# Mutating a nanobody against a Nocardia family I36 peptidase inhibitor

The target, a family I36 peptidase inhibitor from Nocardia mexicana (possibly one domain of it): MAVASAPVIAAAPAQAALECPYPNVCFYDDSGRRTGEFNDVTSEWQNIPPGAASHGARLAYNTRNDDVAYLRFEGGKQLCLPPGQVFDLSNGTLNGIRIAKSAKCE

The starting binder, a nanobody: QVQLVESGGGLVQPGGSLRLSCAASGSDALVWIMGWYRQAPGEQRESVASMSRSGRANYADSVKGRFTISRDNAKNTVALQMNSLKPEDTAVYYCHARVVTPPYLVDYWGQGTQVTVSS

This is the structural model for those sequences.
């Protein structure tokens, strides 16, 4: 009796949603846990002070379609996170965000 | 669509050393976390060591001080230097990568490489 081998279909990779509802900019720690979300377009910085859950976040996801997020770090460095993009924030300690109506980082 | 390719397993005497290596390929997506798990026969797969893209490492208590994880973000490679090996370290070691493909986090696994520590 021949045992017919069915082709082994590799299991799909396990996946989980980043859980960042539009139109948020979300932040995550090293484990992938969401630590905060921001959605207000502002002319001023929204602070993320020491002790806040997203202070020093390691990943940022901008779900917006038409708005960039400026990220501020201790020491004054800034980065611009374009719409739809995810940035690894490993080079600094996040302490602020400002969402602007421009769709392009300048 | 990420492929993980492991190397470096083998047979070693107690007290010996091995270095495992793993390369991730097949996607431009952000390979956020890389690490190693192991599974002995009849046991559940357990985390051994992991490293975020920032360089932050985590280790199982049973390997702290003996194993060192490292990664090269430009090459998307991770390595595990295993020193002072013990028979209880015998297992299949699997490379793991957590990849960000918005809106998802996706876990990929290698095929495994056997490590056997035997006198």
């Amino acid at each position: 009796m021949a045992v017919a081998s069915a082709p082994v279909i590799a299991a799909a990779p396990a996946q989980a949603a980043l859980e960042c509802p539009y139109p948020n900019v979300c932040f995550y720690d090293d484990s992938g846990r969401r630590t905060g979300e921001f959605n207000d377009v502002t002319s001023e910085w929204q602070n993320i002070p020491p002790g806040a859950a997203s202070h020093g976040a390691r990943l940022a996801y901008n779900t917006r379609n038409d708005d960039v997020a400026y990220l501020r770090f201790e020491g004054g460095k800034q980065l611009c996170l374009p719409p739809g993009q995810v940035f690894d924030l490993s080079n600094g300690t996040l302490n602020g965000i400002r969402i602007a109506k421009s769709a392009k980082c300048e | 669509q990420v492929q993980l390719v492991e190397s470096g397993g083998g047979l070693v005497q107690p007290g010996g050393s091995l270095r495992l290596s793993c390369a991730a390929s097949g996607s431009d997506a952000l390979v956020w976390i890389m690490g190693w798990y192991r599974q002995a026969p009849g046991e559940q797969r357990e985390s051994v060591a992991s490293m975020s893209r920032s360089g932050r490492a985590n280790y199982a208590d049973s390997v702290k001080g003996r194993f060192t994880i490292s990664r090269d973000n430009a090459k998307n490679t991770v390595a595990l230097q295993m020193n002072s090996l013990k028979p209880e370290d015998t297992a299949v070691y699997y490379c793991h990568a957590r990849v960000v493909t918005p809106p998802y986090l996706v876990d990929y696994w290698g095929q495994g490489t056997q490590v056997t520590v035997s006198s």

Numbering is sequential along each chain, with no antibody scheme. The binder's CDR3 runs beside the target strand A14–A17, making backbone hydrogen bonds to A14, A16 and the adjoining L18, and also rests on the target's L59, Y61 and V86. CDR1 and CDR2 face the target's D29–G32 loop and the region around R58, D88 and S90.

All structures and outcomes here are computed predictions, not measurements. Each trial mutates the template, meaning the best design so far.

## Trial 1: Y104W, L105V and V106T

In the binder's CDR3, Y104 and V106 lie against the target's Q15, while L105 touches L18 and pairs its backbone with A16. The three mutations together are a probable improvement, and the variant becomes the template.

W104 spreads across Q15, A16 and A17, V105 keeps the leucine's contacts, and T106 adds a hydrogen bond to Q15. The broader ring and new hydroxyl may both help, though their effects cannot be separated. In CDR2, S52 and S54 also gain hydrogen bonds to the target's D30.

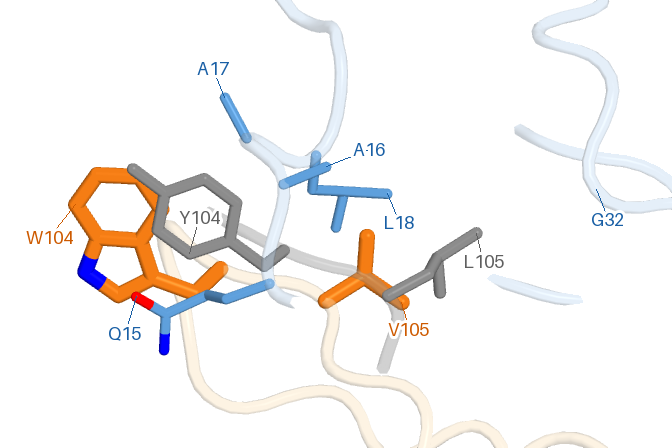
L105V and Y104W beside target residues Q15–L18 and G32, with old side chains gray, new ones orange and the target blue. Each close-up shows one of several predicted models, with close polar atoms joined by dashes; the discussion ignores those that don't recur across predictions.

## Trial 2: A29G

The binder's A29, in CDR1, makes no lasting contact with the target. Bearing A29G, the binder is predicted to bind about as strongly, so the template stays.

Glycine makes no steady contact either. Neighboring interactions shuffle, but the lost methyl group apparently contributes little.

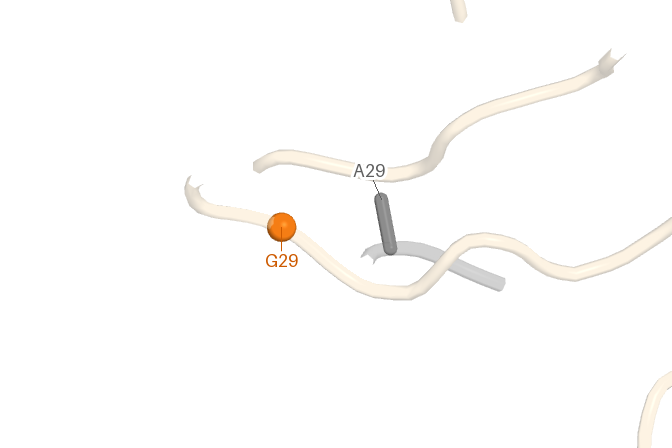
A29G, with no target residue close enough to draw.

## Trial 3: W32F, W104P and T106E

The binder's W32 sits against the target's Y28, G32 and L59, W104 covers Q15–A17, and T106 hydrogen-bonds to Q15. The computed verdict on this trio is strongly destabilizing for binding.

No reliable bound arrangement emerges. Shrinking one tryptophan, placing a proline beside the paired backbone and adding a charge are all plausible causes.

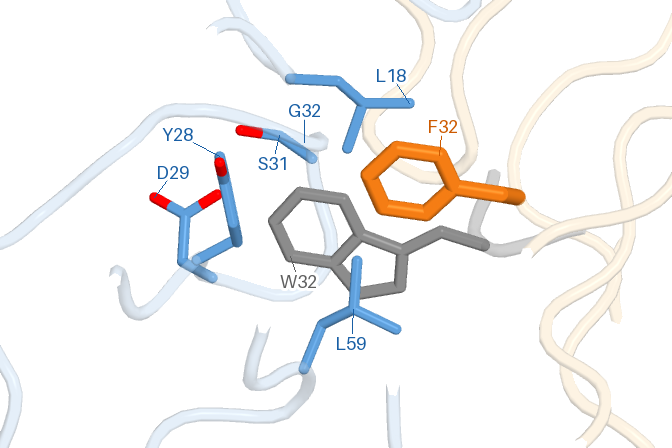
W32F near target residues L18, Y28, G32 and L59.

## Trial 4: S54N

The binder's S54, in CDR2, hydrogen-bonds to the target's D30. Modeling suggests that with S54N the binder loses affinity.

The variant cannot be placed on the target with confidence. Asparagine can donate hydrogen bonds too, but its larger amide may not fit where the short hydroxyl does.

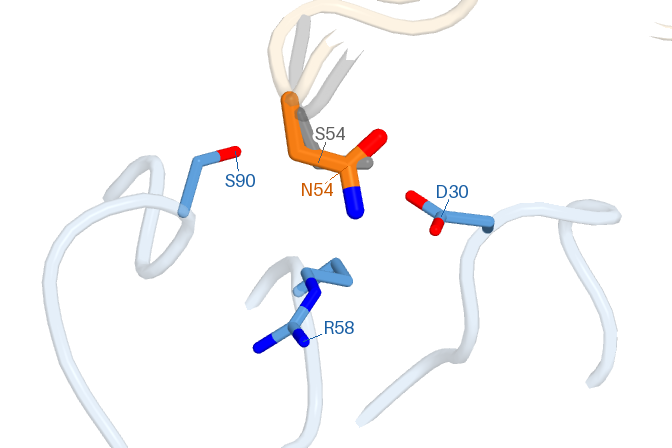
S54N laid onto the template's pose, near target residues D30, R58 and S90.

## Trial 5: T101E

The binder's T101 lies in CDR3 without steadily touching the target. Once T101E is introduced, the predicted interaction persists at about the same strength, and the template is unchanged.

Glutamate finds no regular partner either, which probably explains why its charge is tolerated.

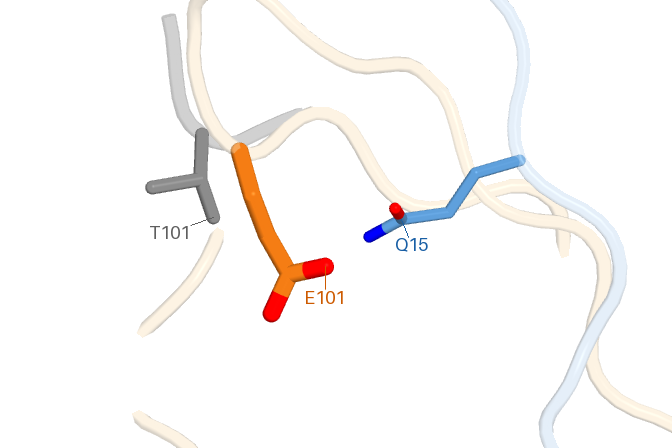
T101E near the target's Q15.

## Trial 6: L30G

The binder's L30, in CDR1, leans on the target's D88. In our computational screen, L30G is predicted to weaken binding greatly.

The model offers no dependable pose. Glycine removes the whole side chain and frees the backbone, so it could cost both packing and loop shape.

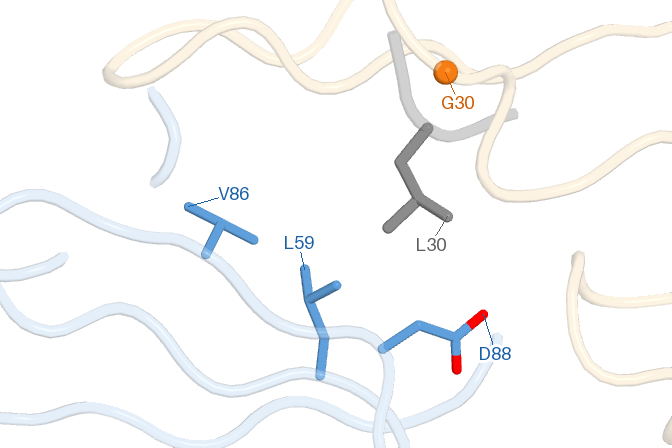
L30G near target residues L59, V86 and D88.

## Trial 7: L30F, W32F and W104R

These mutations replace the binder residues that touch the target's D88 (L30), Y28, G32 and L59 (W32), and Q15–A17 (W104). The combination is a probable impairment, and a large one.

Again the binder's placement is uncertain. W32F is shared with trial 3, which makes it a suspect, but both trials also remove W104.

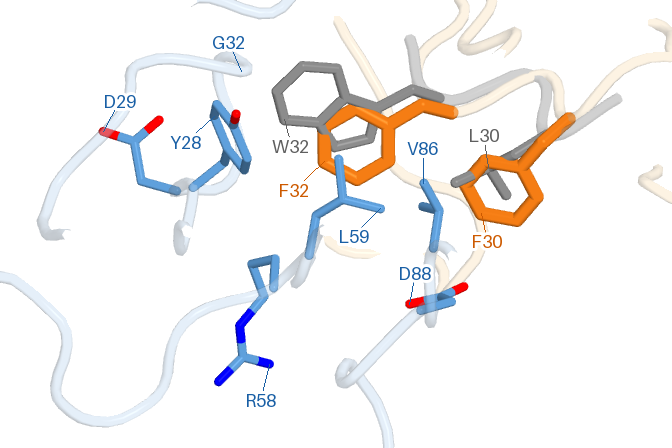
W32F and L30F near target residues Y28, G32, L59, V86 and D88.

## Trial 8: V100I

The binder's V100, in CDR3, contacts the target's V86. Bearing V100I, the binder is expected to bind more strongly, and this becomes the template.

I100 reaches L59 as well as V86, so its extra carbon plausibly fills out this hydrophobic patch. The binder's W32 meanwhile trades contacts with Y28 and G32 for one with R58.

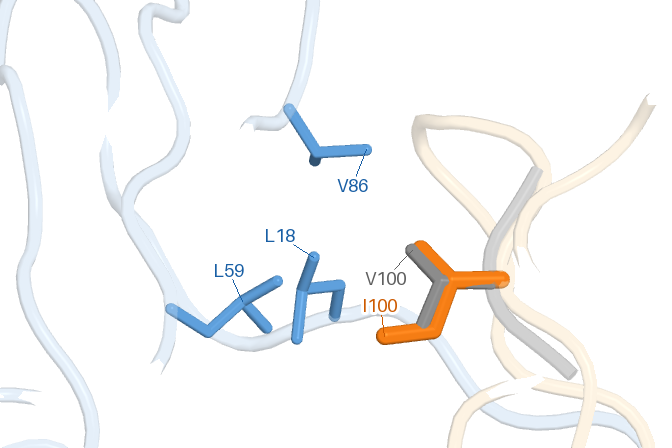
V100I among target residues L18, L59 and V86.

## Trial 9: S52G, I100R and Y108D

The binder's S52 hydrogen-bonds to the target's D30, I100 spans L59 and V86, and Y108 rests on P13. Together, the mutations are modeled as severely destabilizing for binding.

No convincing complex results. A charged arginine on the hydrophobic patch is a likely problem, although the other mutations may contribute.

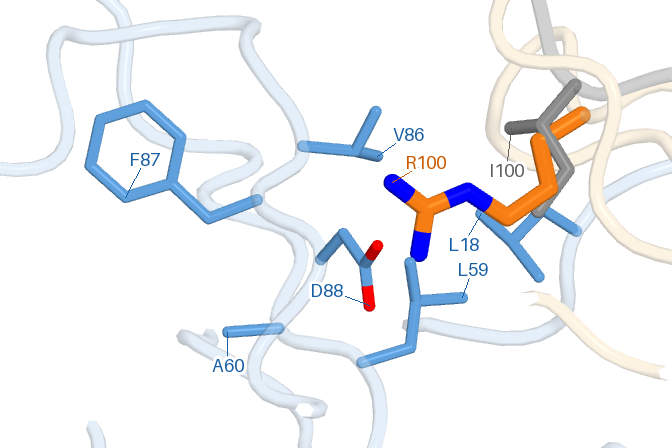
I100R laid onto the template's pose, near target residues L18, L59 and V86.

## Trial 10: T101E, W104Y and V105F

The binder's T101 has no steady partner, W104 covers the target's Q15–A17, and V105 touches L18 while bonding to the backbone of A16. Modeling suggests that the triple mutant roughly retains its affinity, so the template stands.

Y104 covers the same stretch, F105 keeps the backbone bond and extends to G32, and E101 grazes Q15. Preserving the strand contacts seems enough in this combination.

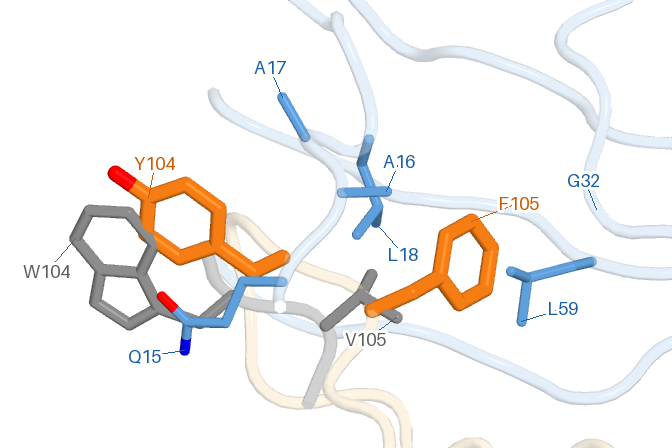
V105F and W104Y beside target residues Q15–L18, G32 and L59.

## Trial 11: R53N, P103W and T106V

The binder's R53 forms a salt bridge with the target's D88, P103 pairs its backbone with L18, and T106 touches P13 and hydrogen-bonds to Q15. Once all three mutations are introduced, the predicted interaction weakens sharply.

The binder shifts on the target. N53 bonds to R58 instead, W103 only brushes V86, and V106 hardly reaches A14. The binder's I100 and P102 lose V86, and P102 also loses Y61. With so many anchors gone, no single mutation can be blamed.

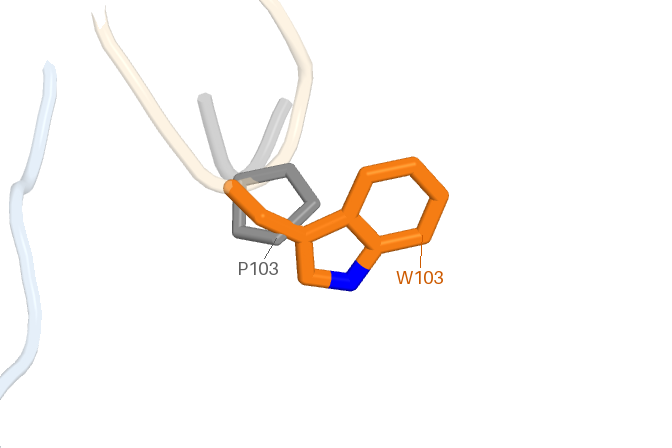
P103W with the old binder laid onto the new pose, and no target residue close enough to draw.

## Trial 12: S54Q

The binder's S54 still supplies its hydrogen bond to the target's D30. In our screen, S54Q is predicted to weaken binding substantially.

Q54 bonds to D88 and the backbone of R58, and lies against R58 and S90. Yet neither it nor the binder's S52 now bonds to D30. The longer side chain's new partners apparently cannot make up for that.

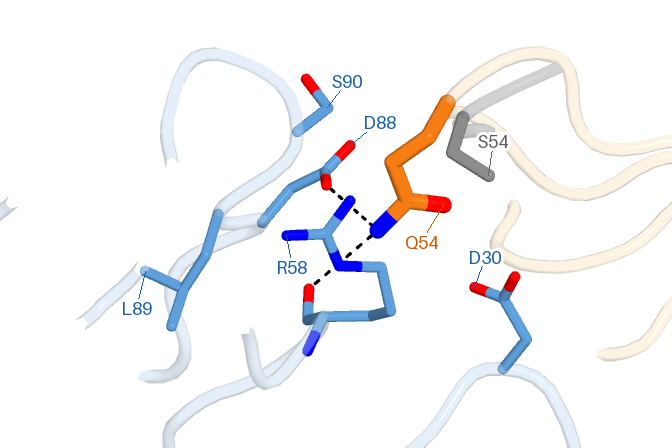
Close-up of S54Q with target residues D30, R58, D88 and S90.

## Trial 13: I100P

The binder's I100 bridges the target's L59 and V86. Here I100P is a probable impairment.

P100 keeps L59 but loses V86, which both valine and isoleucine reach. That loss, or proline's constraint on the backbone, may explain the drop.

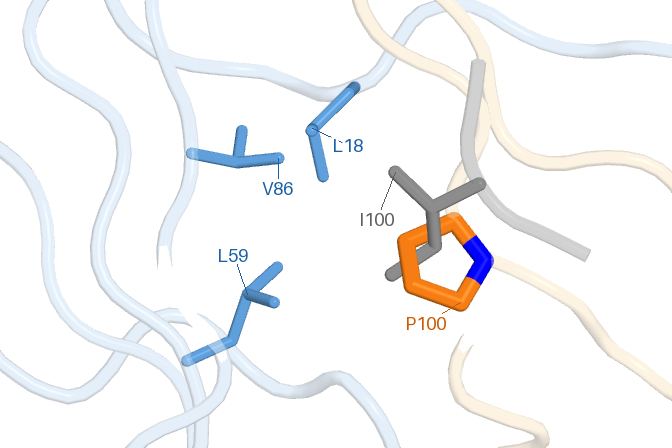
I100P near target residues L18, L59 and V86.

## Trial 14: S52G, I100V and T101E

The binder's S52 bonds to the target's D30, I100 touches L59 and V86, and T101 has no regular contact. Bearing these three substitutions, the binder is predicted to bind more strongly, and it becomes the template.

G52 only skims D30, V100 holds V86 alone, and E101 remains unpartnered. In CDR1, L30 regains D88, while W32 leaves R58 and returns to Y28 and G32. The contacts do not readily explain the gain. Since T101E alone was neutral and valine earlier trailed isoleucine, S52G is a candidate, but it is never tested alone.

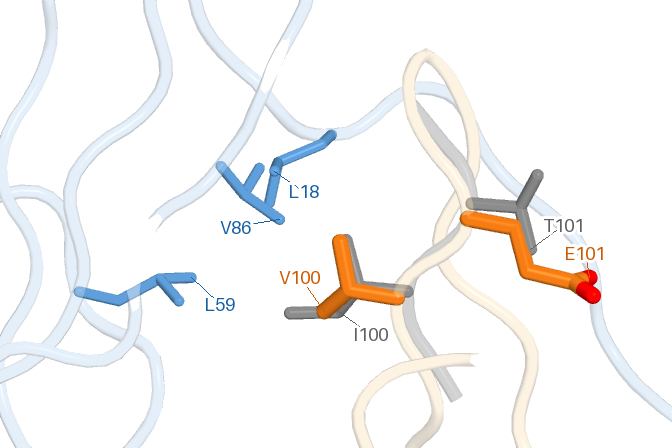
I100V and T101E near target residues L18, L59 and V86.

## Trial 15: P102E

The binder's P102, in CDR3, nestles against the target's Y61 and V86. The computed verdict on P102E is heavily destabilizing for binding.

No trustworthy pose is found. A flexible, charged side chain probably suits this aromatic and aliphatic surface poorly, and the loop may also miss proline's rigidity.

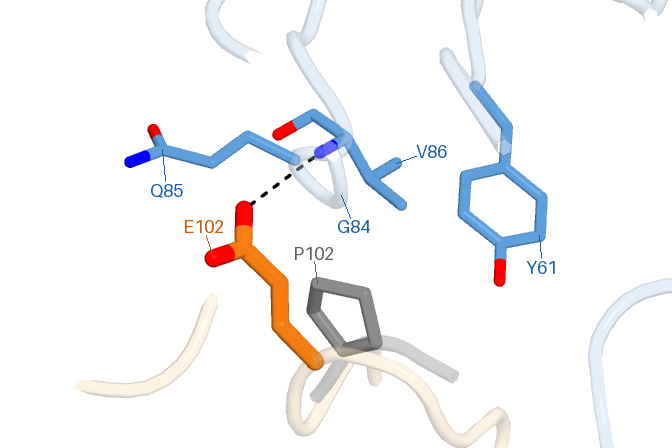
P102E near target residues Y61 and G84–V86.

## Trial 16: G52S, W104Y and V105L

The binder's G52 skims the target's D30, W104 covers Q15–A17, and V105 touches A16 and L18. Modeling suggests that with these mutations the binder loses much of its affinity.

Y104 and L105 both lose packing against A16, though the backbone bond from 105 survives. S52 makes only glancing contacts, and the binder's S54 loses its bond to D30. Each substituted residue appears in an earlier design that fared adequately, so the cost seems to depend on the combination.

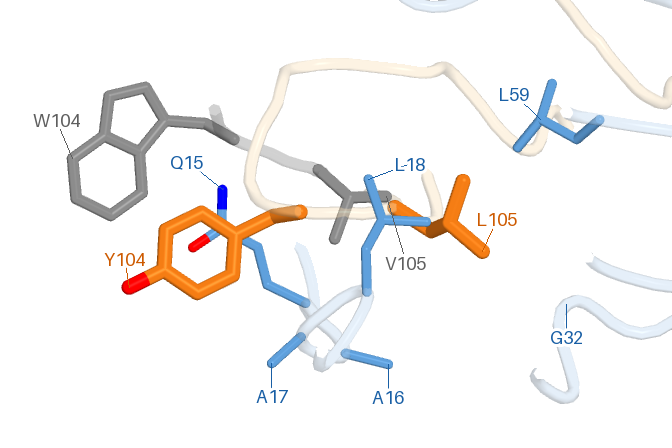
V105L and W104Y beside target residues Q15–L18, G32 and L59.

## Trial 17: S54M

The binder's S54 bonds to the target's D30 and touches R58. Once S54M is introduced, the modeled interaction weakens markedly.

M54 lies against R58 and S90 and bonds to D30 through its backbone, but has no hydroxyl to offer. Like the asparagine and glutamine results, this points to a position suited to something small and polar.

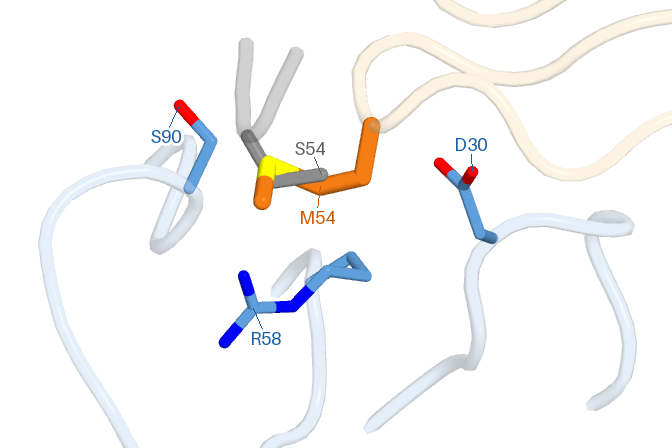
S54M near target residues D30, R58 and S90.

## The final design and what the target favors

The best design comes from trial 14 and carries S52G, T101E, Y104W, L105V and V106T: QVQLVESGGGLVQPGGSLRLSCAASGSDALVWIMGWYRQAPGEQRESVASMGRSGRANYADSVKGRFTISRDNAKNTVALQMNSLKPEDTAVYYCHARVVEPPWVTDYWGQGTQVTVSS

Its predicted binding is far better than the starting binder's, with moderate confidence in the modeled interface.

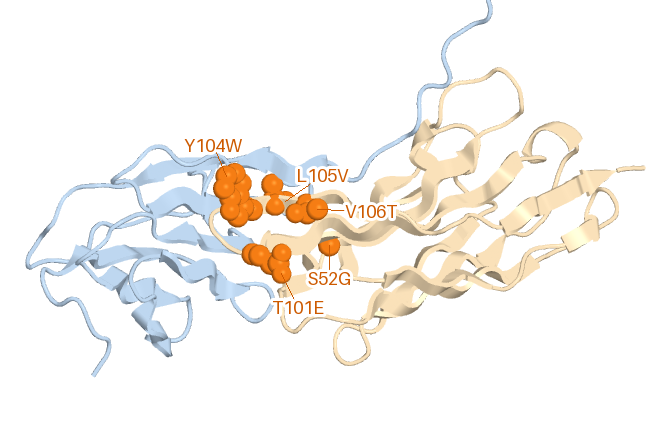
The final complex, with the target pale blue, the binder pale orange and side chains that differ from the start as orange spheres.

The predictions favor a CDR3 that pairs its backbone with the target's A14, A16 and L18, through binder positions 107, 105 and 103. Along that strand, the best design has tryptophan at 104, valine at 105 and threonine at 106 to bond with Q15, although these were only tested in combinations. The hydrophobic patch around the target's V86 favors valine or isoleucine at binder position 100 and proline at 102.

In CDR1 and CDR2, the models favor leucine at 30 and serine at 54, facing the target's D88 and D30 respectively. W32 and the salt-bridging R53 look worth keeping, though neither was changed alone. Positions 29 and 101 tolerate the substitutions tried, and the best design has glycine at 52.

The predictions argue against larger side chains at 54, glycine at 30, proline at 100, and charges on the patch formed by the target's L59, Y61 and V86.